The site on this bacterial cupin poses a problem of mixed chemistry. Aromatic and aliphatic side chains lie among charges of both signs and exposed backbone groups, so a binder has to cover nonpolar surface without stranding the polar atoms beside it. All the structures and outcomes described here are computed predictions, and none comes from an experiment.

Target sequence: MNKLGKNPVNAFEAPKRTKTSNYPEPFASKMSGRTKRPLGDLFGINKFGVNLAELSPRSESSILHKHSKQEEFIFVLSGNPTLILETRKIHLNAGDCFGFTPDGPAHKLINETDEVVTYIEIGDRPIDDLVTYPNDDLVAKLNNQGKWSFFKKNGDEY

The starting design is a 66-residue minibinder with two helices and a C-terminal tail: DPDVEAMTKQTIEANKAKRAELVRMSEEEGILTPEEVEEKAGEFAENYVEGAIIVLENLDRGDPPF

A model of the two together, with the target as the first chain:
């Protein structure tokens, strides 16, 4: 067992993901300014993801999306992101949290400020999860091996 | 491998930044001995590499949002 499984980790000093995004183009380029530090994986947690996310000024957390099965949770650590719930905008402060269920609206965070935003994001990893994107010709499917594939809405691959 | 190259660069930068922090704590604030600086810097470097390997092994997992 490595030392990380036995000792606490400072999240702000954890390694960052080297890929900006797993989205296909043209969507991957829209994720510039977002970074993620996987936390749960460092301890061998497999059933859900826990990540420290950072949004530089004017950047976004994702393409506007919703999951068919995944439940998500966010907790704002610093800065003032704007939560987009399809047509609604909600300005958040540090300490604010929000949960997303499959029955809820499509969502994302945007950083409309000149300061860096940091937040914890949590999401489980249900089999056969499907991600839909109301405003984009994009669908994502999670397979049983934990890998995502991306399609156009007509079923063609990216 | 560009992901391994990027992680290597990230690791070097993180270790340099951590060492600089520890040196300031020792030389300017007097709250660490030089021996403690070396011990803590080594411990950080070992832990960072272990975490880096885990991150690289799981790049395809892509927790949404991607």
């Amino acid at each position: 067992m490595n030392k990380l499984g036995k000792n606490p980790v400072n999240a702000f000093e954890a390694p960052k993901r080297t890929k900006t995004s797993n989205y296909p183009e043209p969507f991957a380029s829209k994720m510039s300014g977002r970074t993620k530090r996987p936390l749960g994986d460092l301890f061998g947690i497999n059933k859900f993801g826990v990540n420290l996310a950072e949004l530089s000024p004017r950047s976004e957390s994702s393409i506007l999306h919703k999951h068919s099965k995944q439940e998500e949770f966010i907790f704002v650590l610093s800065g003032n992101p704007t939560l987009i719930l399809e047509t609604r905008k909600i300005h958040l402060n540090a300490g604010d949290c929000f949960g997303f269920t499959p029955d809820g609206p499509a969502h994302k965070l945007i950083n409309e400020t000149d300061e860096v935003v940091t937040y914890i994001e949590i999401g489980d990893r249900p089999i056969d999860d499907l991600v839909t994107y109301p405003n984009d010709d994009l669908v994502a499917k999670l397979n049983n091996q934990g890998k995502w594939s991306f399609f156009k809405k007509n079923g063609d691959e990216y | 491998d560009p992901d391994v190259e990027a992680m290597t660069k990230q690791t070097i930068e993180a270790n340099k930044a951590k060492r600089a922090e520890l040196v300031r704590m020792s030389e300017e604030e007097g709250i660490l001995t030089p021996e403690e600086v070396e011990e803590k810097a080594g411990e950080f470097a070992e832990n960072y590499v272990e975490g880096a390997i885990i991150v690289l092994e799981n790049l395809d997992r892509g927790d949404p949002p991607f």

Each trial makes mutations in the template, meaning the best design so far, and is compared with it.

## Trial 1: G51F and F66M

G51, in helix 2, only grazes target L4, P15 and L42, while the terminal F66 rests against target Y23, A140, W148 and F150. The variant comes out far behind in the prediction, with no reliable placement on the target. Methionine may be a poor substitute among those aromatic rings, or phenylalanine may crowd position 51.

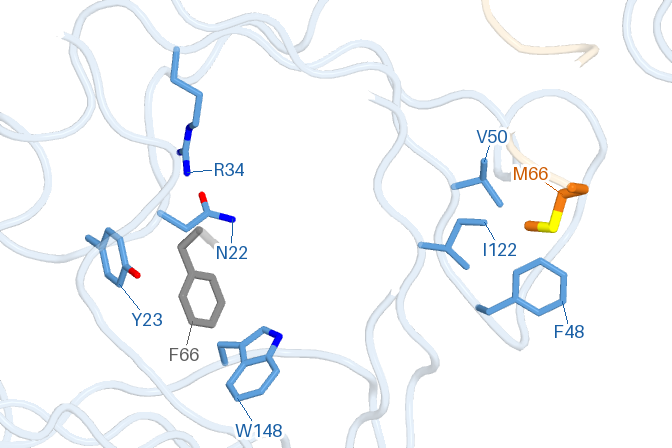
F66M, overlaid on the template's pose near target Y23, R34 and W148, with the old side chain gray, the new one orange and target residues blue. Here and below, any dashes link polar atoms that lie close in one sampled model; only those that persist from model to model count as bonds in the text.

## Trial 2: Q10D and F44N

Binder Q10 lies against target K16 and hydrogen-bonds to its backbone, and binder F44 covers target E13. The pair falls far behind, and no dependable pose emerges. Aspartate cannot donate a hydrogen bond as glutamine can, and asparagine offers much less surface than phenylalanine. Either loss could matter.

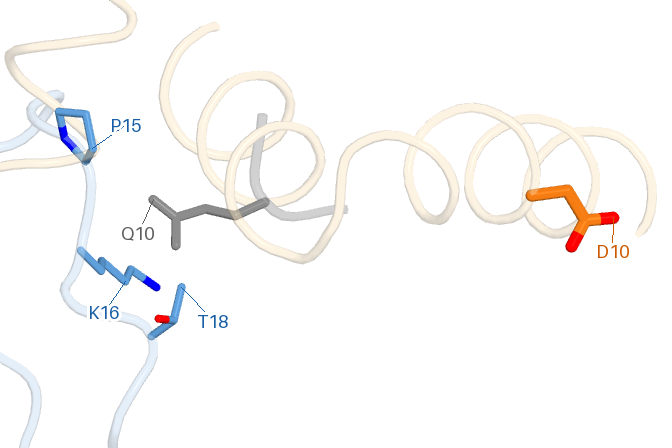
Q10D, overlaid on the template's pose, with target P15, K16 and T18.

## Trial 3: Y48R, D60H, R61Y and D63T

Binder Y48 sits on target P15. In the tail, D60, R61 and D63 form salt bridges with target K19, D41 and R125 respectively, and D63 also hydrogen-bonds to target K36 and N51. The prediction puts this variant far behind and cannot place it with confidence. Stripping the tail of its charge pairs is a plausible cause.

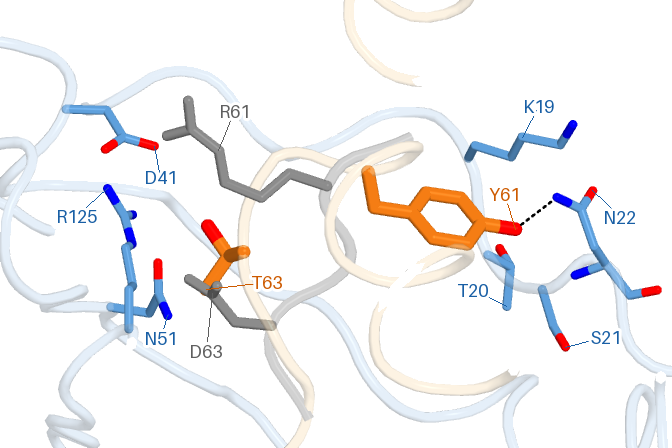
R61Y and D63T among target K19, D41, N51 and R125.

## Trial 4: A52N and D63E

Binder A52 brushes target P15, while D63 engages target K36, N51 and R125. This variant also ends far behind. E63 keeps the links to N51 and R125 but loses the backbone hydrogen bond to K36, and helix 1 gives up contacts with target P15 and T18. The longer acid may displace the binder, although the new N52, still barely reaching P15, could contribute.

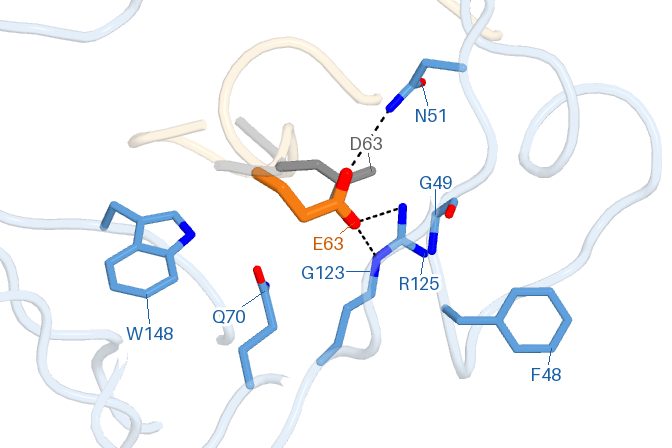
D63E with target N51, Q70, R125 and W148.

## Trial 5: Y48L and P65Y

Binder Y48 rests on target P15. P65 contacts target S62 and H65, and its backbone hydrogen-bonds to target R34 and K36. The variant comes out ahead in the prediction and becomes the template.

L48 stays on P15, but the pose shifts and the tail finds new partners. Y65 lies against target R125 and W148, and F66 moves to target E72 and E121 through G123. Binder R61 gains a hydrogen bond to target N46, D63 trades target K36 and N51 for S21 and Y23, and D60 loses its salt bridge. Replacing proline may free the backbone while adding a ring suited to arginine and tryptophan, though the effect cannot be separated from Y48L.

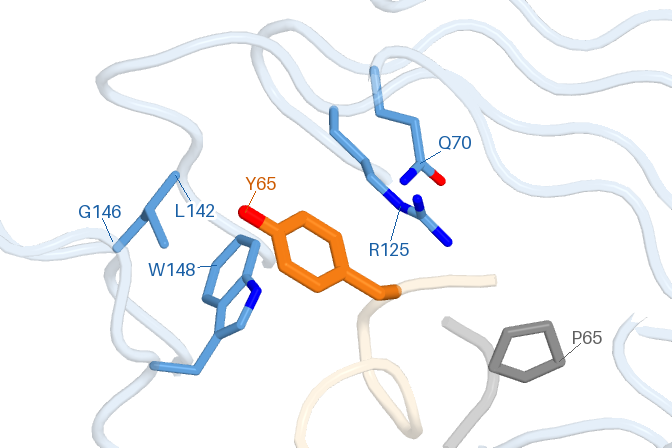
P65Y, with the old binder overlaid on the new pose, near target Q70, R125 and W148.

## Trial 6: E21A and V55T

Binder E21 sits near the like charge of target E13, and V55 is tucked against target R17 and P38. The result is far behind the new template, without a trustworthy pose. Removing a repulsion should cost little, so suspicion falls on the hydroxyl that threonine brings into a packed position.

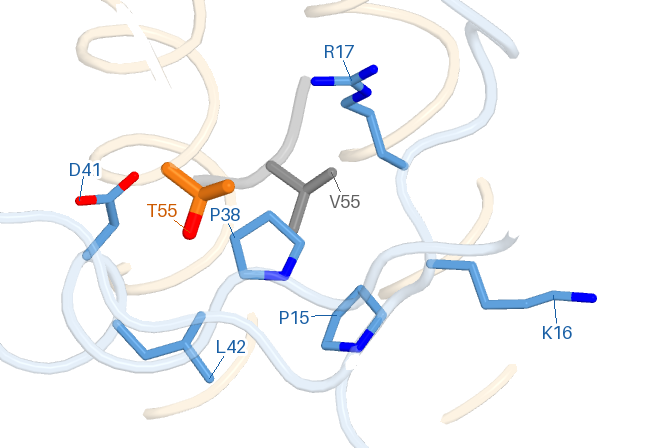
V55T with target P15, R17, P38 and L42.

## Trial 7: N47S, L48Y, A52P and F66S

In helix 2, N47 has no lasting target contact, L48 touches target P15 and A52 skims it. F66 lies along target E72 and E121 through G123, with its backbone bonded to target R125. These mutations leave the design far behind and its placement uncertain. Proline probably disrupts the helix, and serine cannot replace the terminal ring's surface.

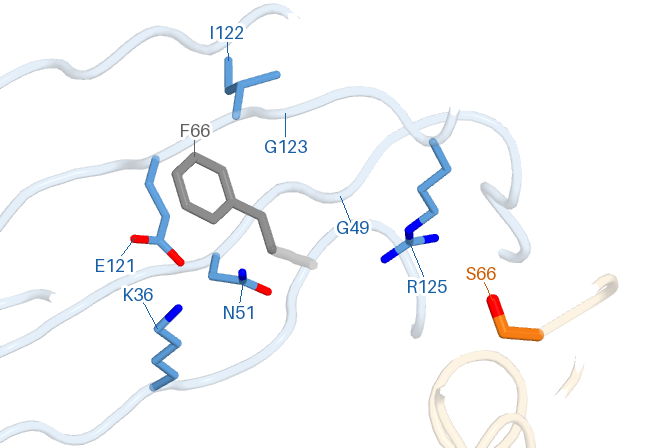
F66S, overlaid on the template's pose, with target E121, I122, G123 and R125.

## Trial 8: G51R and R61S

Binder G51 scarcely meets target P15 and L42. R61 pairs with target D41, hydrogen-bonds to target N46 and leans on target R125 despite their like charges. The variant comes out behind. In a shifted pose, R51 reaches target V9, P15, L42 and the backbone of P8, whereas S61 only grazes target N22 and W148. The lost R61 network seems to outweigh anything gained at position 51.

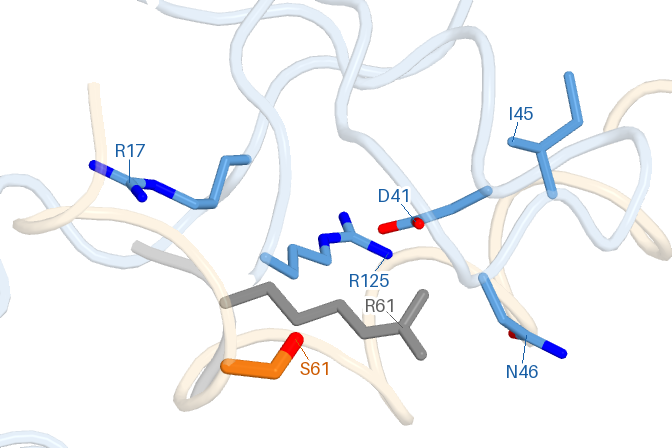
R61S with target D41, N46 and R125.

## Trial 9: D60L and R61K

Binder D60 now just brushes target N22, and R61 holds target D41, N46 and R125. In the prediction the pair lands far behind, with no settled pose. Lysine keeps the charge but lacks arginine's flat, multiply hydrogen-bonding head, which may be what this spot needs. Leucine at position 60 could also disturb the tail.

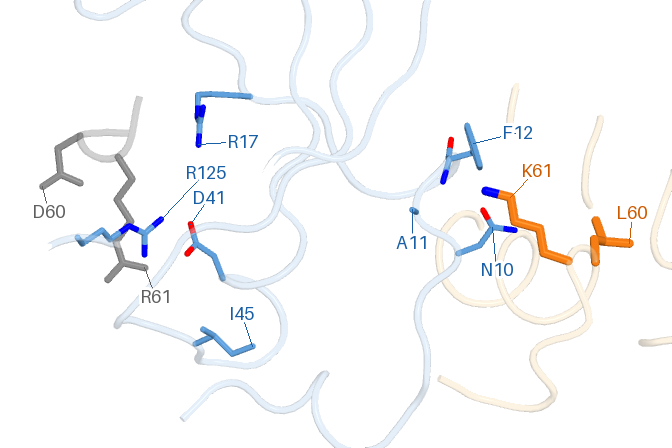
R61K and D60L, overlaid on the template's pose, near target R17, D41 and R125.

## Trial 10: E50K, P64K, Y65R and F66L

Binder E50 touches target L4. In the tail, P64 meets target V131, W148 and F150, Y65 meets R125 and W148, and F66 covers the target strands at E72 and I122. The variant trails far behind.

K50 still touches L4. K64 adds hydrogen bonds to target H65 and Q70 but leaves F150, and L66 adds a backbone bond to target G49. R65 loses W148 and puts a positive charge beside R125, while binder R61 lets go of target N46. The new bonds apparently fail to offset repulsion and lost ring packing.

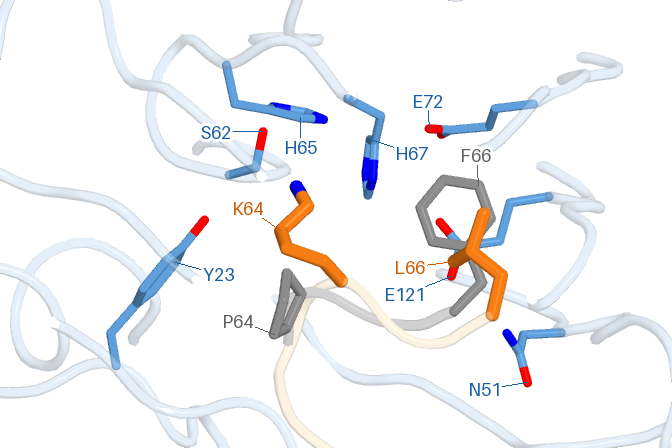
F66L and P64K with target H65, H67, E72 and E121.

## Trial 11: G51I, A52K, L56H and R61S

The old helix residues make only glancing contacts: G51 with target P15 and L42, A52 with P15, and L56 with target T18. R61 supplies the salt bridge to target D41. The design finishes far behind and cannot be placed reliably. Losing R61 is again a likely factor, perhaps compounded by crowding along helix 2.

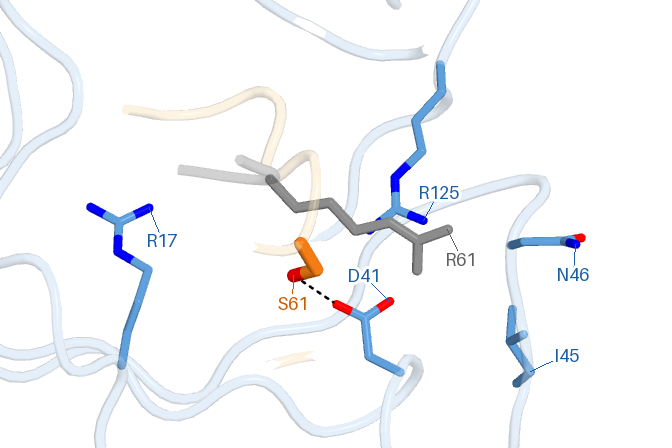
R61S near target R17, D41, I45 and N46.

## Trial 12: L48M, L56R, D60E and P64K

Binder L48 contacts target P15, L56 and D60 skim target T18 and N22, and P64 nestles against target V131, W148 and F150. The prediction leaves this set far behind, with no convincing pose. A flexible, charged lysine seems ill suited to proline's nonpolar niche, though no trial tests P64K alone.

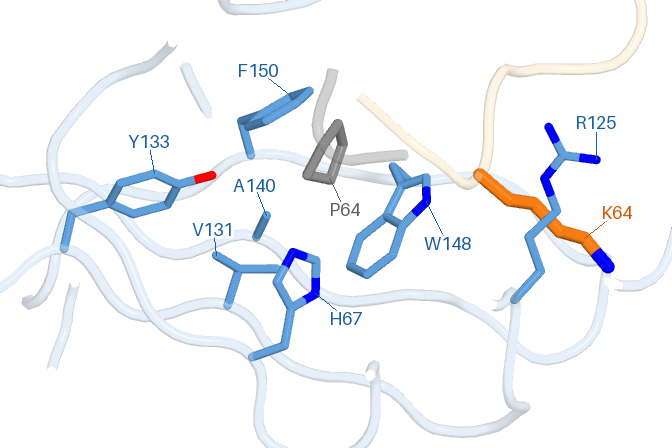
P64K, overlaid on the template's pose, with target V131, W148 and F150.

## Trial 13: E50L, I54L, D60A and R61K

Binder E50 meets target L4, and I54 meets target N2, D41 and L42. D60 grazes target N22, while R61 bonds to target D41 and N46. Once more the variant is far behind, its position unresolved. R61K is shared with trial 9, which adds to the doubt about lysine, but the changed branching at position 54 may also fit poorly.

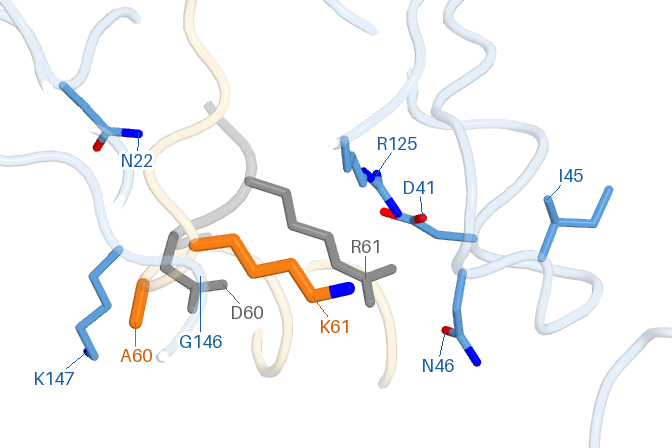
R61K and D60A with target N22, D41, N46 and R125.

## Trial 14: D3Y, T8I, L48F and G51Q

Binder D3 touches and hydrogen-bonds to target T18, and T8 has no persistent partner. L48 sits on target P15, and G51 hardly reaches P15 or L42. This combination comes out ahead, and all four mutations pass into the template.

Y3 lies against target T18 and K19, with a backbone hydrogen bond to T18. F48 keeps P15, and Q51 spreads across target V9, P15 and L42. Filling the space beside the former glycine plausibly helps, but the credit belongs to the set. I8 stays off the target, so the contacts explain no role for it.

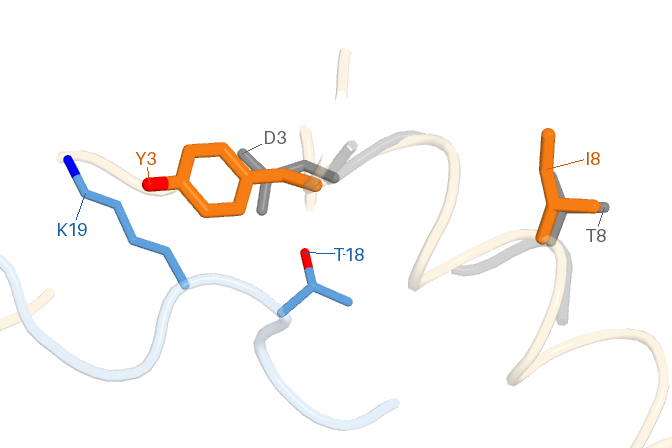
D3Y and T8I, with target T18 and K19.

## Trial 15: Y3R, F48Y, L59E and F66Y

Binder Y3 covers target T18 and K19, and F48 covers P15. L59 touches target K19 and bonds through its backbone to target N22, while F66 occupies the patch around target I122. The variant drops far behind.

The pose shifts, and Y66 relocates to target N22, Y23 and W148. R3 nearly loses contact, Y48 stays on P15, and E59 hydrogen-bonds to T18 and K19. Binder D63 parts from target S21 and Y23. The added hydroxyl may not suit the terminal ring's site, or E59 may pull the tail out of register.

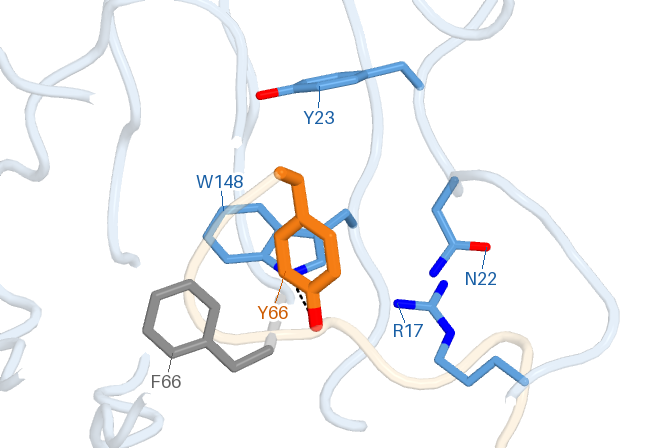
F66Y, with the old binder overlaid on the new pose, near target N22, Y23 and W148.

## Trial 16: E21S and D60E

Binder E21 is close to the negative charge of target E13, and D60 lightly touches target N22. The variant comes out about level in the prediction, so the template is kept. S21 makes no steady contact. The backbones of E60 and R61 gain hydrogen bonds to target N22 and R17 respectively, while L59 loses its bond to N22. Both mutations appear tolerated, unless their effects cancel.

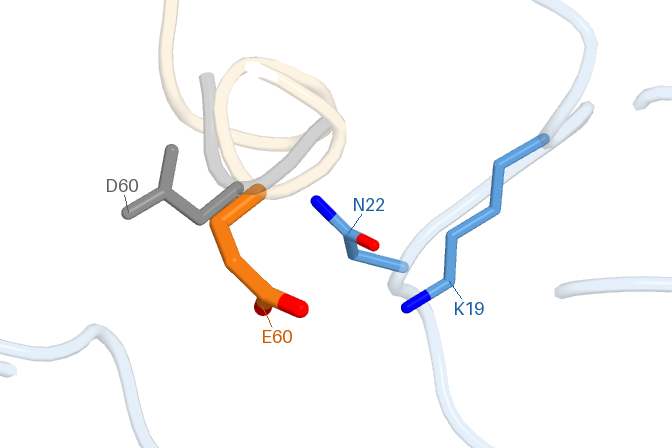
D60E beside target K19 and N22.

## What the target asks of a binder

The best design is the one from trial 14. It carries D3Y, T8I, Y48F, G51Q and P65Y relative to the start, and it comes out far ahead of that design, with a confidently predicted interface.

Final sequence: DPYVEAMIKQTIEANKAKRAELVRMSEEEGILTPEEVEEKAGEFAENFVEQAIIVLENLDRGDPYF

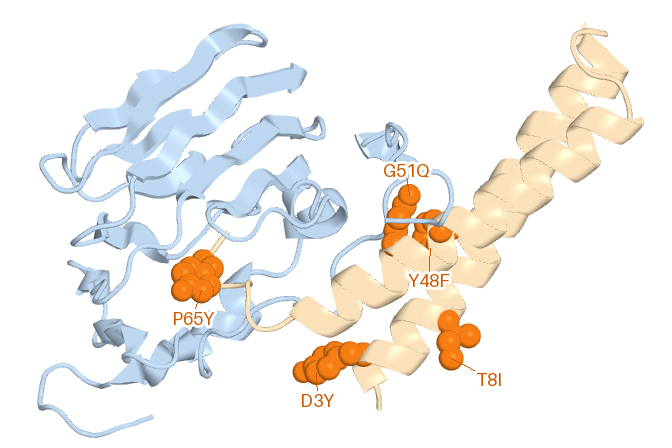
The whole final complex, with the target pale blue, the binder pale orange and side chains that differ from the start as orange spheres.

The predictions favor helices that cover the target's nonpolar surface around P15, P38 and L42, using binder M7, F48, Q51, I54 and V55. Leucine and phenylalanine at position 48 both appear in improved designs. Glutamine is the supported choice at 51, since phenylalanine, isoleucine and arginine occur only in combinations that fall behind. At the edge, binder Y3 covers target T18 and K19, Q10 bonds to the backbone of target K16, and binder K18 pairs with target E13.

In the tail, the predictions favor arginine at 61 for target D41 and N46, and aspartate at 63 for target S21 and R34. Beyond these they favor rings: proline at 64 against target V131, W148 and F150, tyrosine at 65 against R125 and W148, and phenylalanine at 66 along target E121 through G123.

Every variant that changes position 61, 63, 64 or 66 comes out behind, even with a conservative replacement. Proline within helix 2, a polar residue at 55 and a positive charge at 65 also look best avoided, whereas positions 21 and 60 seem to allow some freedom. Because every trial combines mutations, each of these single-position preferences remains an inference.